Shaping a nanobody against a DUF86 protein

A glutamine, able both to donate and to accept hydrogen bonds, sat on a helix beside a patch of leucine and isoleucine side chains. This was the site on our target, a DUF86 domain-containing protein from Betaproteobacteria, and the binder was a nanobody. All structures here were computer models, and all binding outcomes were predictions drawn from them, not measurements.

Target sequence: MSNAKRCMHERPPILYLQDILEAGEAIQCYVADIDFDTFRSERLRQSAVIREFEIIGEAAGKLPQSLTSQFPDIAWREIKDFRNLLIHAYFGVDLLIVWNTIHDELPALLNAVRALLGKNDSREGSQN

Starting nanobody: EVQLVESGGGLVQAGGSLRLSCVASGITIEDDTLAWYRQPPGNERDWVATINPSGTNYADSVKGRFTVSRDNAKNTLYLQMNSLEPEDTATYYCWDLYEGIWGQGTLVTVSS

Modelled complex:
Amino acid sequence: MSNAKRCMHERPPILYLQDILEAGEAIQCYVADIDFDTFRSERLRQSAVIREFEIIGEAAGKLPQSLTSQFPDIAWREIKDFRNLLIHAYFGVDLLIVWNTIHDELPALLNAVRALLGKNDSREGSQN
Amino acid sequence: EVQLVESGGGLVQAGGSLRLSCVASGITIEDDTLAWYRQPPGNERDWVATINPSGTNYADSVKGRFTVSRDNAKNTLYLQMNSLEPEDTATYYCWDLYEGIWGQGTLVTVSS
């Protein structure tokens, strides 16, 4: 392994985790208290959500296996590939796929990221 | 300079116990996420356990036998390893999230 490989440009993994959390929370904010019909009709909101997913996918793709192996139930490859899907399908983006991802996949990802960052509320946890 | 230094490795009989330490300098571990990894001979480095202010998490292969803990006053991470088996033989590394730094490792050999 070459230690000369761009040490000055390498970001610590914590910064990618923070990027994912900020982008994911922004998505949740953008769609708070609306339904799919509203989301489908608002191009500006759609574009904002899609951009945040691109940030998430890029950052998740840069996470080292030392982090991702701690949460094997998270579909890390699919998260990275979803960014690529959004790029390729720009002219035909299926907004229902985007909407379902927000509600079916995003919360688990953010919970894993919060656990890695130590930002979960642990006061309700049972003693082990 | 930021450093993580593991110690406490050695030779132990199967069924025995060992406590590893990882002393951090140049960082404060209190709010960090810290983890133990192990690399069996000729194999990839595997995650063992993680600790941060939110709690602890363990790989399935060590649950119930290993306990991660820390002493913030000593800036030290611990791994208590009980009921050791030959499959636990590995070089054990500590790792921190905030700097992304590895220690140099400490060798644990479990003989049958």

Numbering ran sequentially along each chain, without an antibody scheme. The glutamine, target Gln70, hydrogen-bonded to the binder's Tyr37 and Thr50 and lay against its Trp47. The binder's CDR3 loop covered the hydrophobic patch, while CDR1 and CDR2 met the backbone around target Leu116 and Gly118. Every mutation was made in the binder, on the baseline, meaning the best design so far.

The first design changed Tyr98 to Glu in CDR3, where the ring had rested against target Ile14. Its predicted affinity sank below the baseline. No reliable pose emerged, but a carboxylate was probably a poor neighbor for isoleucine.

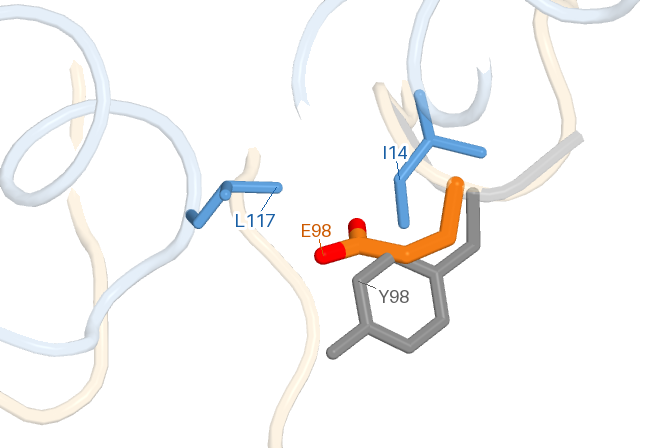
Tyr98 to Glu, overlaid on the earlier pose near Ile14 and Leu117, with the old side chain gray, the new one orange and target residues blue. Dashes in these pictures mark polar contacts in a single prediction; the description keeps to bonds found in a majority of the models.

Next came Pro53 to Gly in CDR2 and Leu97 to Glu in CDR3. The proline had no steady contact, whereas the leucine nestled among target Ile14, Leu17, Leu67 and Leu117. The pair rendered the binder less potent in the prediction. The pose was uncertain; burying a charge was the likelier fault, though glycine could also have loosened CDR2.

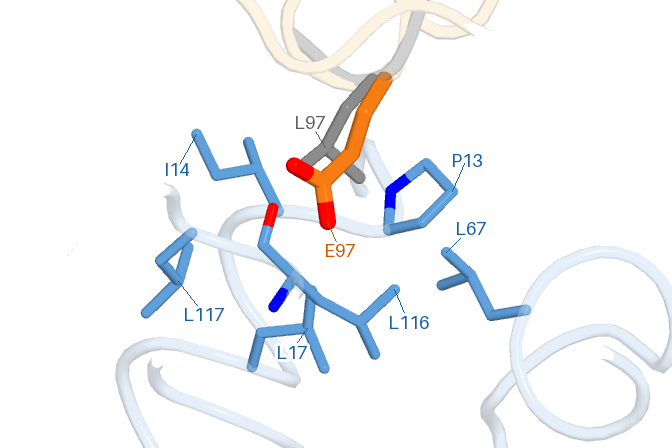
Leu97 to Glu, overlaid on the earlier pose among target Ile14, Leu17, Leu67 and Leu117.

Thr33 to Trp was paired with Gly100 to Trp. The CDR1 threonine had hydrogen-bonded to the backbone of target Leu116, and the CDR3 glycine had grazed target Pro13. Upon these mutations, the complex was predicted to form less readily. It had no dependable geometry, and either large ring might have crowded the interface.

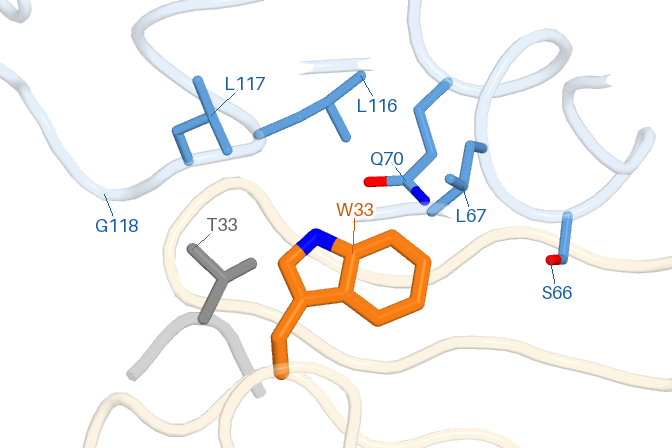
Thr33 to Trp, with target Leu67, Gln70, Leu116 and Leu117.

Thr33 to Tyr altered the same partner of the target's Leu116 backbone, this time alone. The variant showed reduced computed binding. The model settled on no clear pose. Tyrosine had a hydroxyl too, but presumably held it too far out to replace threonine's.

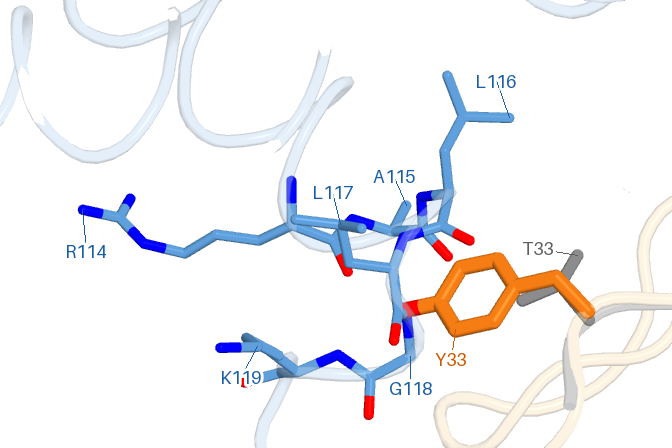
Thr33 to Tyr, overlaid on the earlier pose near target Ala115, Leu116 and Leu117.

Thr50 to Asn and Ser54 to Gln both fell in CDR2. Thr50 had bonded to target Gln70, while Ser54 lay against target Gly118 and bonded to its backbone and that of Asn120. My read of the prediction was a loss in affinity. The placement was unreliable, and either amide may have been too large for its spot.

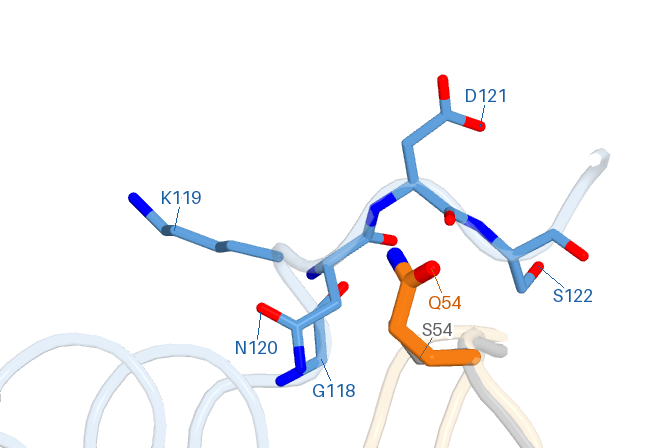
Ser54 to Gln, overlaid on the earlier pose beside target Gly118, Lys119 and Asn120.

Thr50 to Ala and Ser54 to Glu replaced those same partners of target Gln70, Gly118 and Asn120. Predicted affinity fell below the baseline, again without a trustworthy pose. Alanine could not bond to Gln70, and glutamate may have fitted badly against the target's loop; their effects could not be separated.

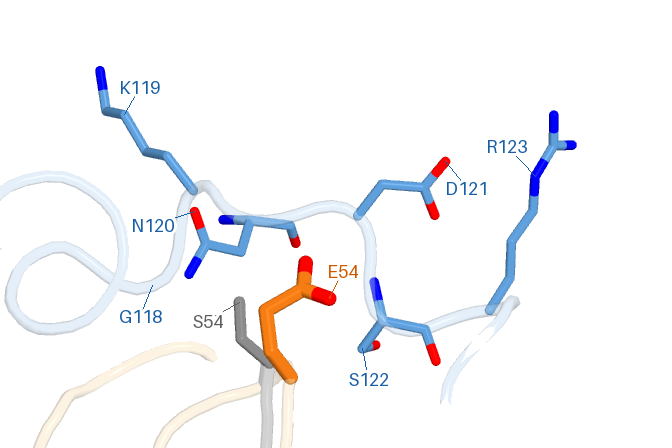
Ser54 to Glu, overlaid on the earlier pose along target Gly118 to Arg123.

Asn52 to Trp came with Tyr98 to Val. The CDR2 asparagine had bonded to the backbone of target Ala115 and touched Gly118, and the tyrosine had covered target Ile14. Together they made the binder less potent in the model. No firm pose resulted, but an indole plausibly overfilled the space beside the backbone.

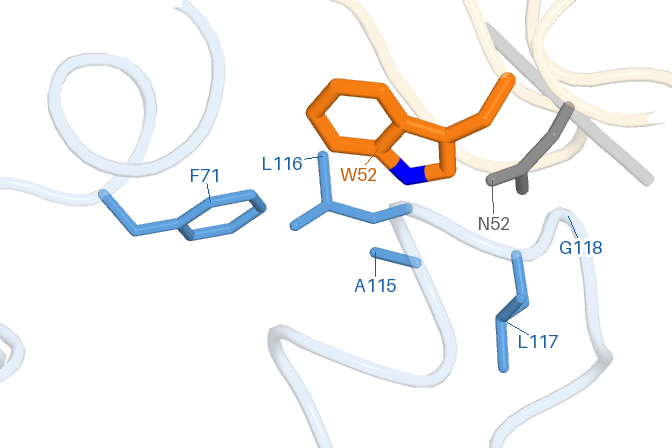
Asn52 to Trp, with target Phe71, Ala115 and Gly118.

Asn52 to Leu and Leu97 to Val altered the bond to target Ala115 and the contact with the hydrophobic patch. With these mutations, the modelled complex formed less readily. Its arrangement was unresolved. Leucine lacked asparagine's amide, and valine probably reached less far into the patch, so either could have mattered.

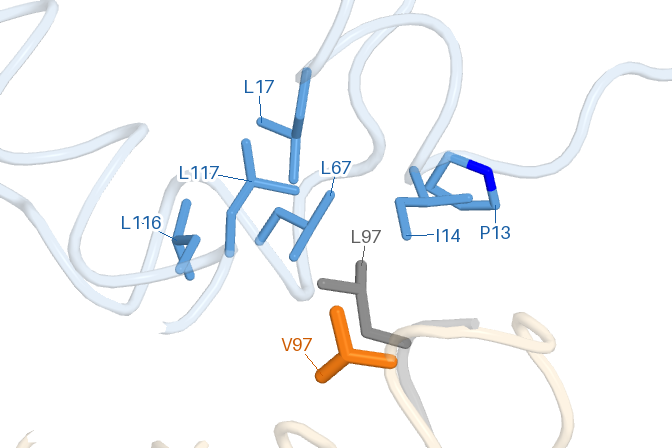
Leu97 to Val, overlaid on the earlier pose among target Ile14, Leu17, Leu67 and Leu117.

Ser54 to Ala was combined with Glu99 to Tyr. The serine had bonded to the backbone of target Gly118 and Asn120; the CDR3 glutamate had no lasting partner. This variant showed improved predicted binding and became the baseline. Ala54 still lay against Gly118, Tyr99 brushed target Pro13, and the binder's Trp95 gained contact with target Ser66. Serine's hydrogen bonds thus appeared dispensable, although neither mutation could be credited alone.

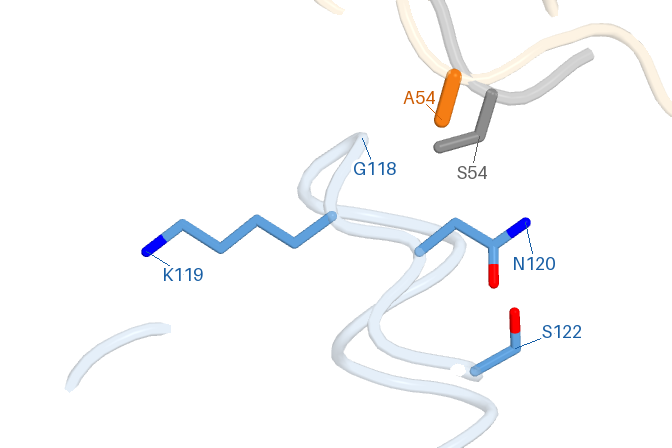
Ser54 to Ala, beside target Gly118, Lys119 and Asn120.

Thr33 to Ala and Asn52 to Arg replaced the side chains bonded to the backbone of target Leu116 and Ala115. I read the computed result as a large loss in affinity. No convincing pose was found, perhaps because both anchors on the end of that helix were disturbed at once.

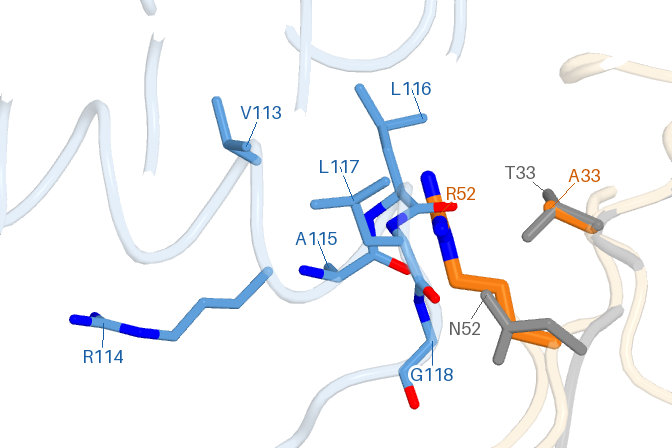
Thr33 to Ala and Asn52 to Arg, overlaid on the earlier pose near target Ala115, Leu116 and Gly118.

Asn57 to Arg changed a CDR2 residue that had no consistent contact with the target. Predicted affinity rose above the baseline, and the mutation was carried forward. Arg57 hydrogen-bonded to target Gln70 and leaned on Phe71. Its length probably brought it within reach of both, and arginine's flat, charged tip generally suits aromatic neighbors.

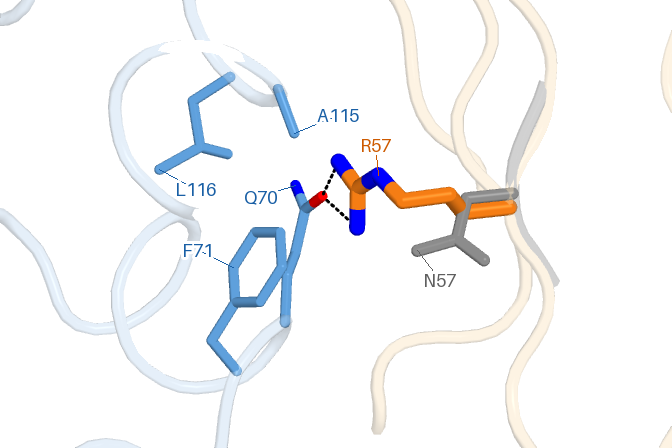
Asn57 to Arg, with target Gln70 and Phe71.

Thr50 to Lys replaced a hydrogen-bonding partner of target Gln70. It rendered the binder far less potent by prediction. The nanobody took a different pose, with Lys50 forming salt bridges to target Glu78 and Glu105. The long, charged side chain apparently did not fit the original interface, and the new ion pairs did not compensate.

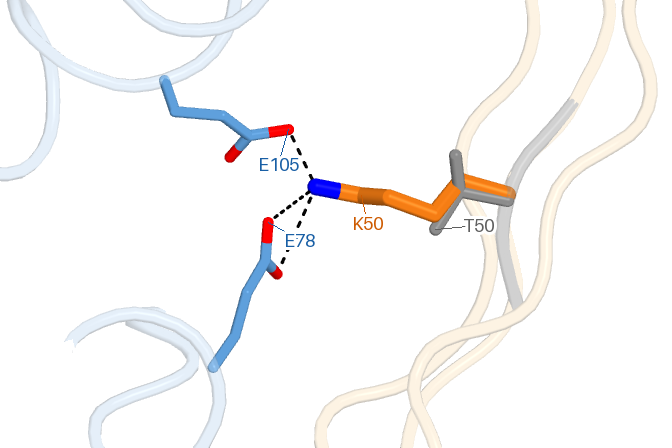
Thr50 to Lys, with the old binder overlaid on the new pose near target Glu78 and Glu105.

Tyr98 to Asn and Gly100 to Asp were made together in CDR3. The tyrosine had lain on target Ile14, and the glycine by then had no steady contact. Upon these mutations, the complex was predicted to form more readily, and both entered the baseline. Asn98 kept the Ile14 contact, while Asp100 settled against target Pro13. That added contact may have helped, though it hardly explained why polar residues suited these nonpolar neighbors.

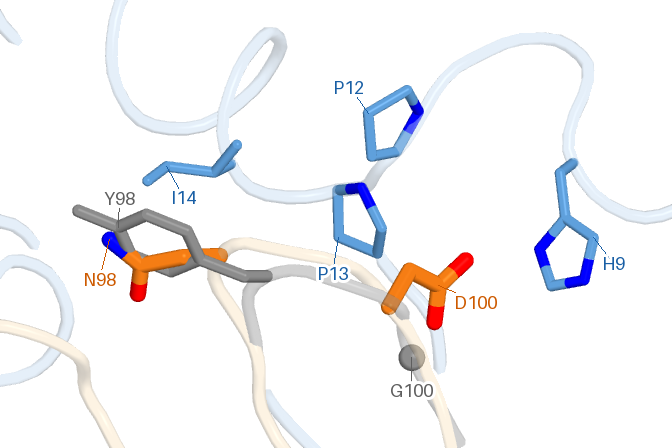
Tyr98 to Asn and Gly100 to Asp, with target His9, Pro12, Pro13 and Ile14.

Thr33 to Leu accompanied Arg57 to Val. The threonine had bonded to the target's Leu116 backbone, and the arginine had engaged target Gln70 and Phe71. The variant showed sharply reduced predicted binding. It yielded no credible pose, probably because neither hydrocarbon side chain could supply the lost hydrogen bond.

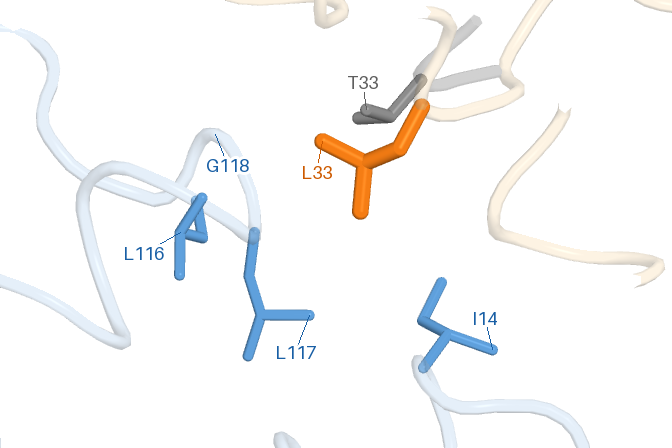
Thr33 to Leu, near target Leu116, Leu117 and Gly118.

Ala54 to Ser and Arg57 to Asn restored starting residues at the positions touching target Gly118 and target Gln70 and Phe71, respectively. My reading was a large predicted loss in affinity. Ser54 touched Gly118 without recovering its hydrogen bonds, and Asn57 only skimmed Phe71. Losing arginine likely mattered, given its earlier benefit alone, but serine may have contributed.

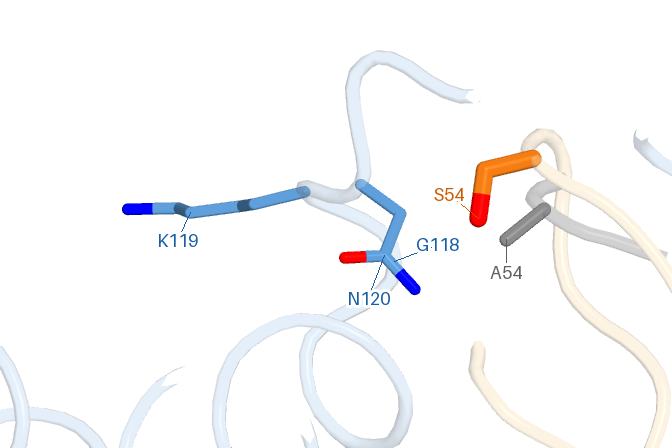
Ala54 to Ser, beside target Gly118, Lys119 and Asn120.

Thr50 to Gln lengthened the residue bonded to target Gln70. Modelled affinity dropped below the baseline. Gln50 bonded instead to the backbone of target Ala115, and the binder's Trp102 lost contact with target Ser66. The longer side chain seemed to miss its old partner and nudge the interface.

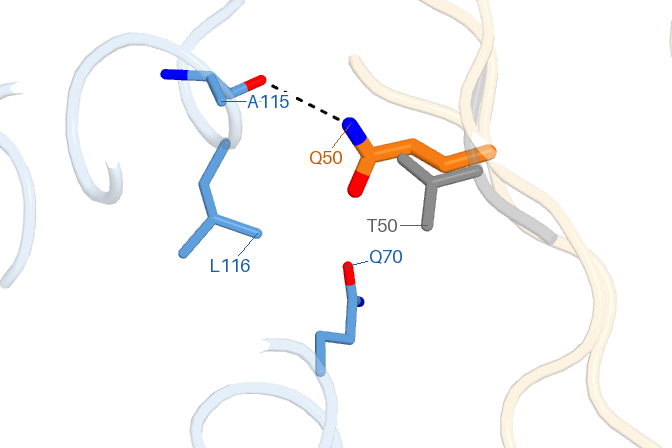
Thr50 to Gln, with target Gln70, Ala115 and Leu116.

Pro53 to Gln changed a residue now only glancing off target Gly118. It left the binder about as potent in the prediction, and the baseline stood. Gln53 touched Gly118 just as lightly, suggesting that this position contributed little directly.

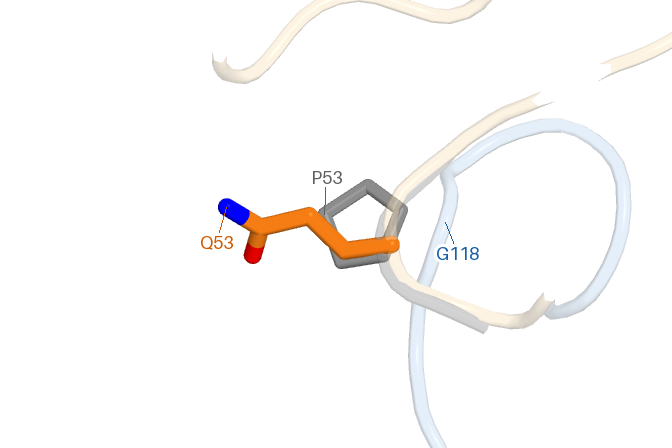
Pro53 to Gln, beside target Gly118.

Ala54 to Gly and Asn98 to Tyr changed the residues resting on target Gly118 and Ile14. With this pair, the complex was expected to form less readily. Gly54 only grazed target Gly118 and Asn120, while Tyr98 still met Ile14. The missing methyl group may have weakened packing, but the returning tyrosine could also have been responsible.

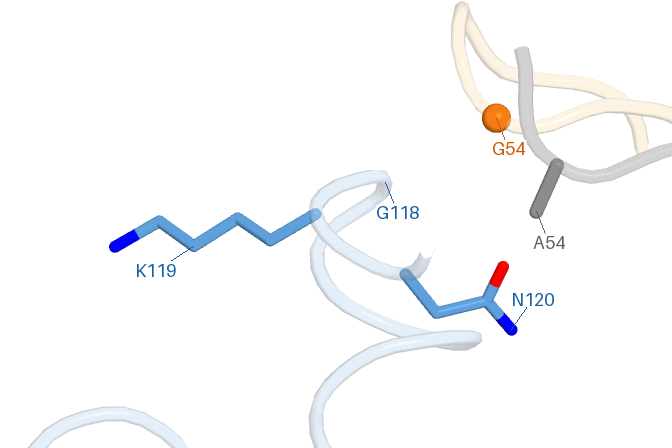
Ala54 to Gly, beside target Gly118, Lys119 and Asn120.

Thr33 to Val swapped the hydroxyl bonded to the target's Leu116 backbone for a methyl group. The variant showed greatly reduced predicted binding. Val33 lay against target Leu117, and the binder's Leu97 lost touch with target Leu17. Because valine nearly matched threonine in shape, the hydrogen bond was probably what mattered.

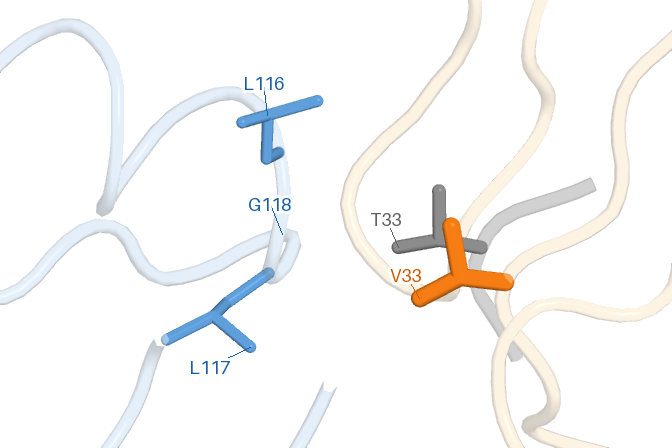
Thr33 to Val, with target Leu116, Leu117 and Gly118.

The best design overall carried Ser54 to Ala, Asn57 to Arg, Tyr98 to Asn, Glu99 to Tyr and Gly100 to Asp. It was predicted to bind far better than the starting nanobody, with a confidently modelled interface.

Final nanobody: EVQLVESGGGLVQAGGSLRLSCVASGITIEDDTLAWYRQPPGNERDWVATINPAGTRYADSVKGRFTVSRDNAKNTLYLQMNSLEPEDTATYYCWDLNYDIWGQGTLVTVSS

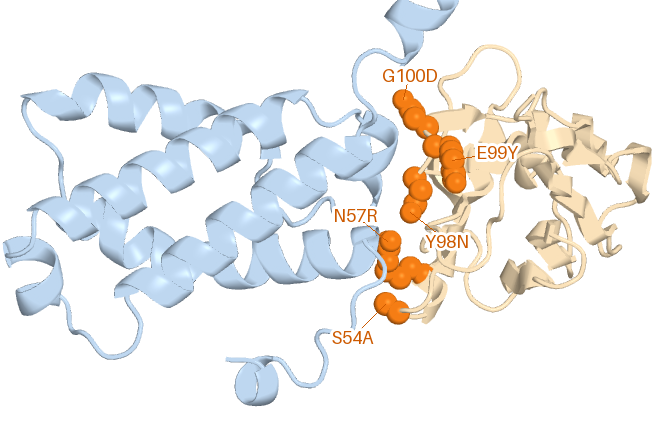
The final complex, with the target pale blue, the binder pale orange and side chains differing from the start as orange spheres.

The predictions favored a binder that surrounded target Gln70, with Tyr37, a short Thr50 and a long Arg57 as hydrogen-bonding partners, Trp47 alongside, and the arginine also reaching target Phe71. They favored small polar side chains facing the target's backbone: Thr33 at Leu116 and, on evidence from paired mutations only, Asn52 at Ala115. Leu97, supported by Trp95, supplied the nonpolar contact with the patch around target Ile14, Leu17 and Leu67.

At the edges, the favored combinations placed a small Ala54 against target Gly118, and Asn98 and Asp100 by target Ile14 and Pro13, while position 53 tolerated glutamine. The models argued against bulk or loss of the hydroxyl at 33, longer side chains at 50, glutamate at 98 and probably at 97, and giving up the arginine at 57.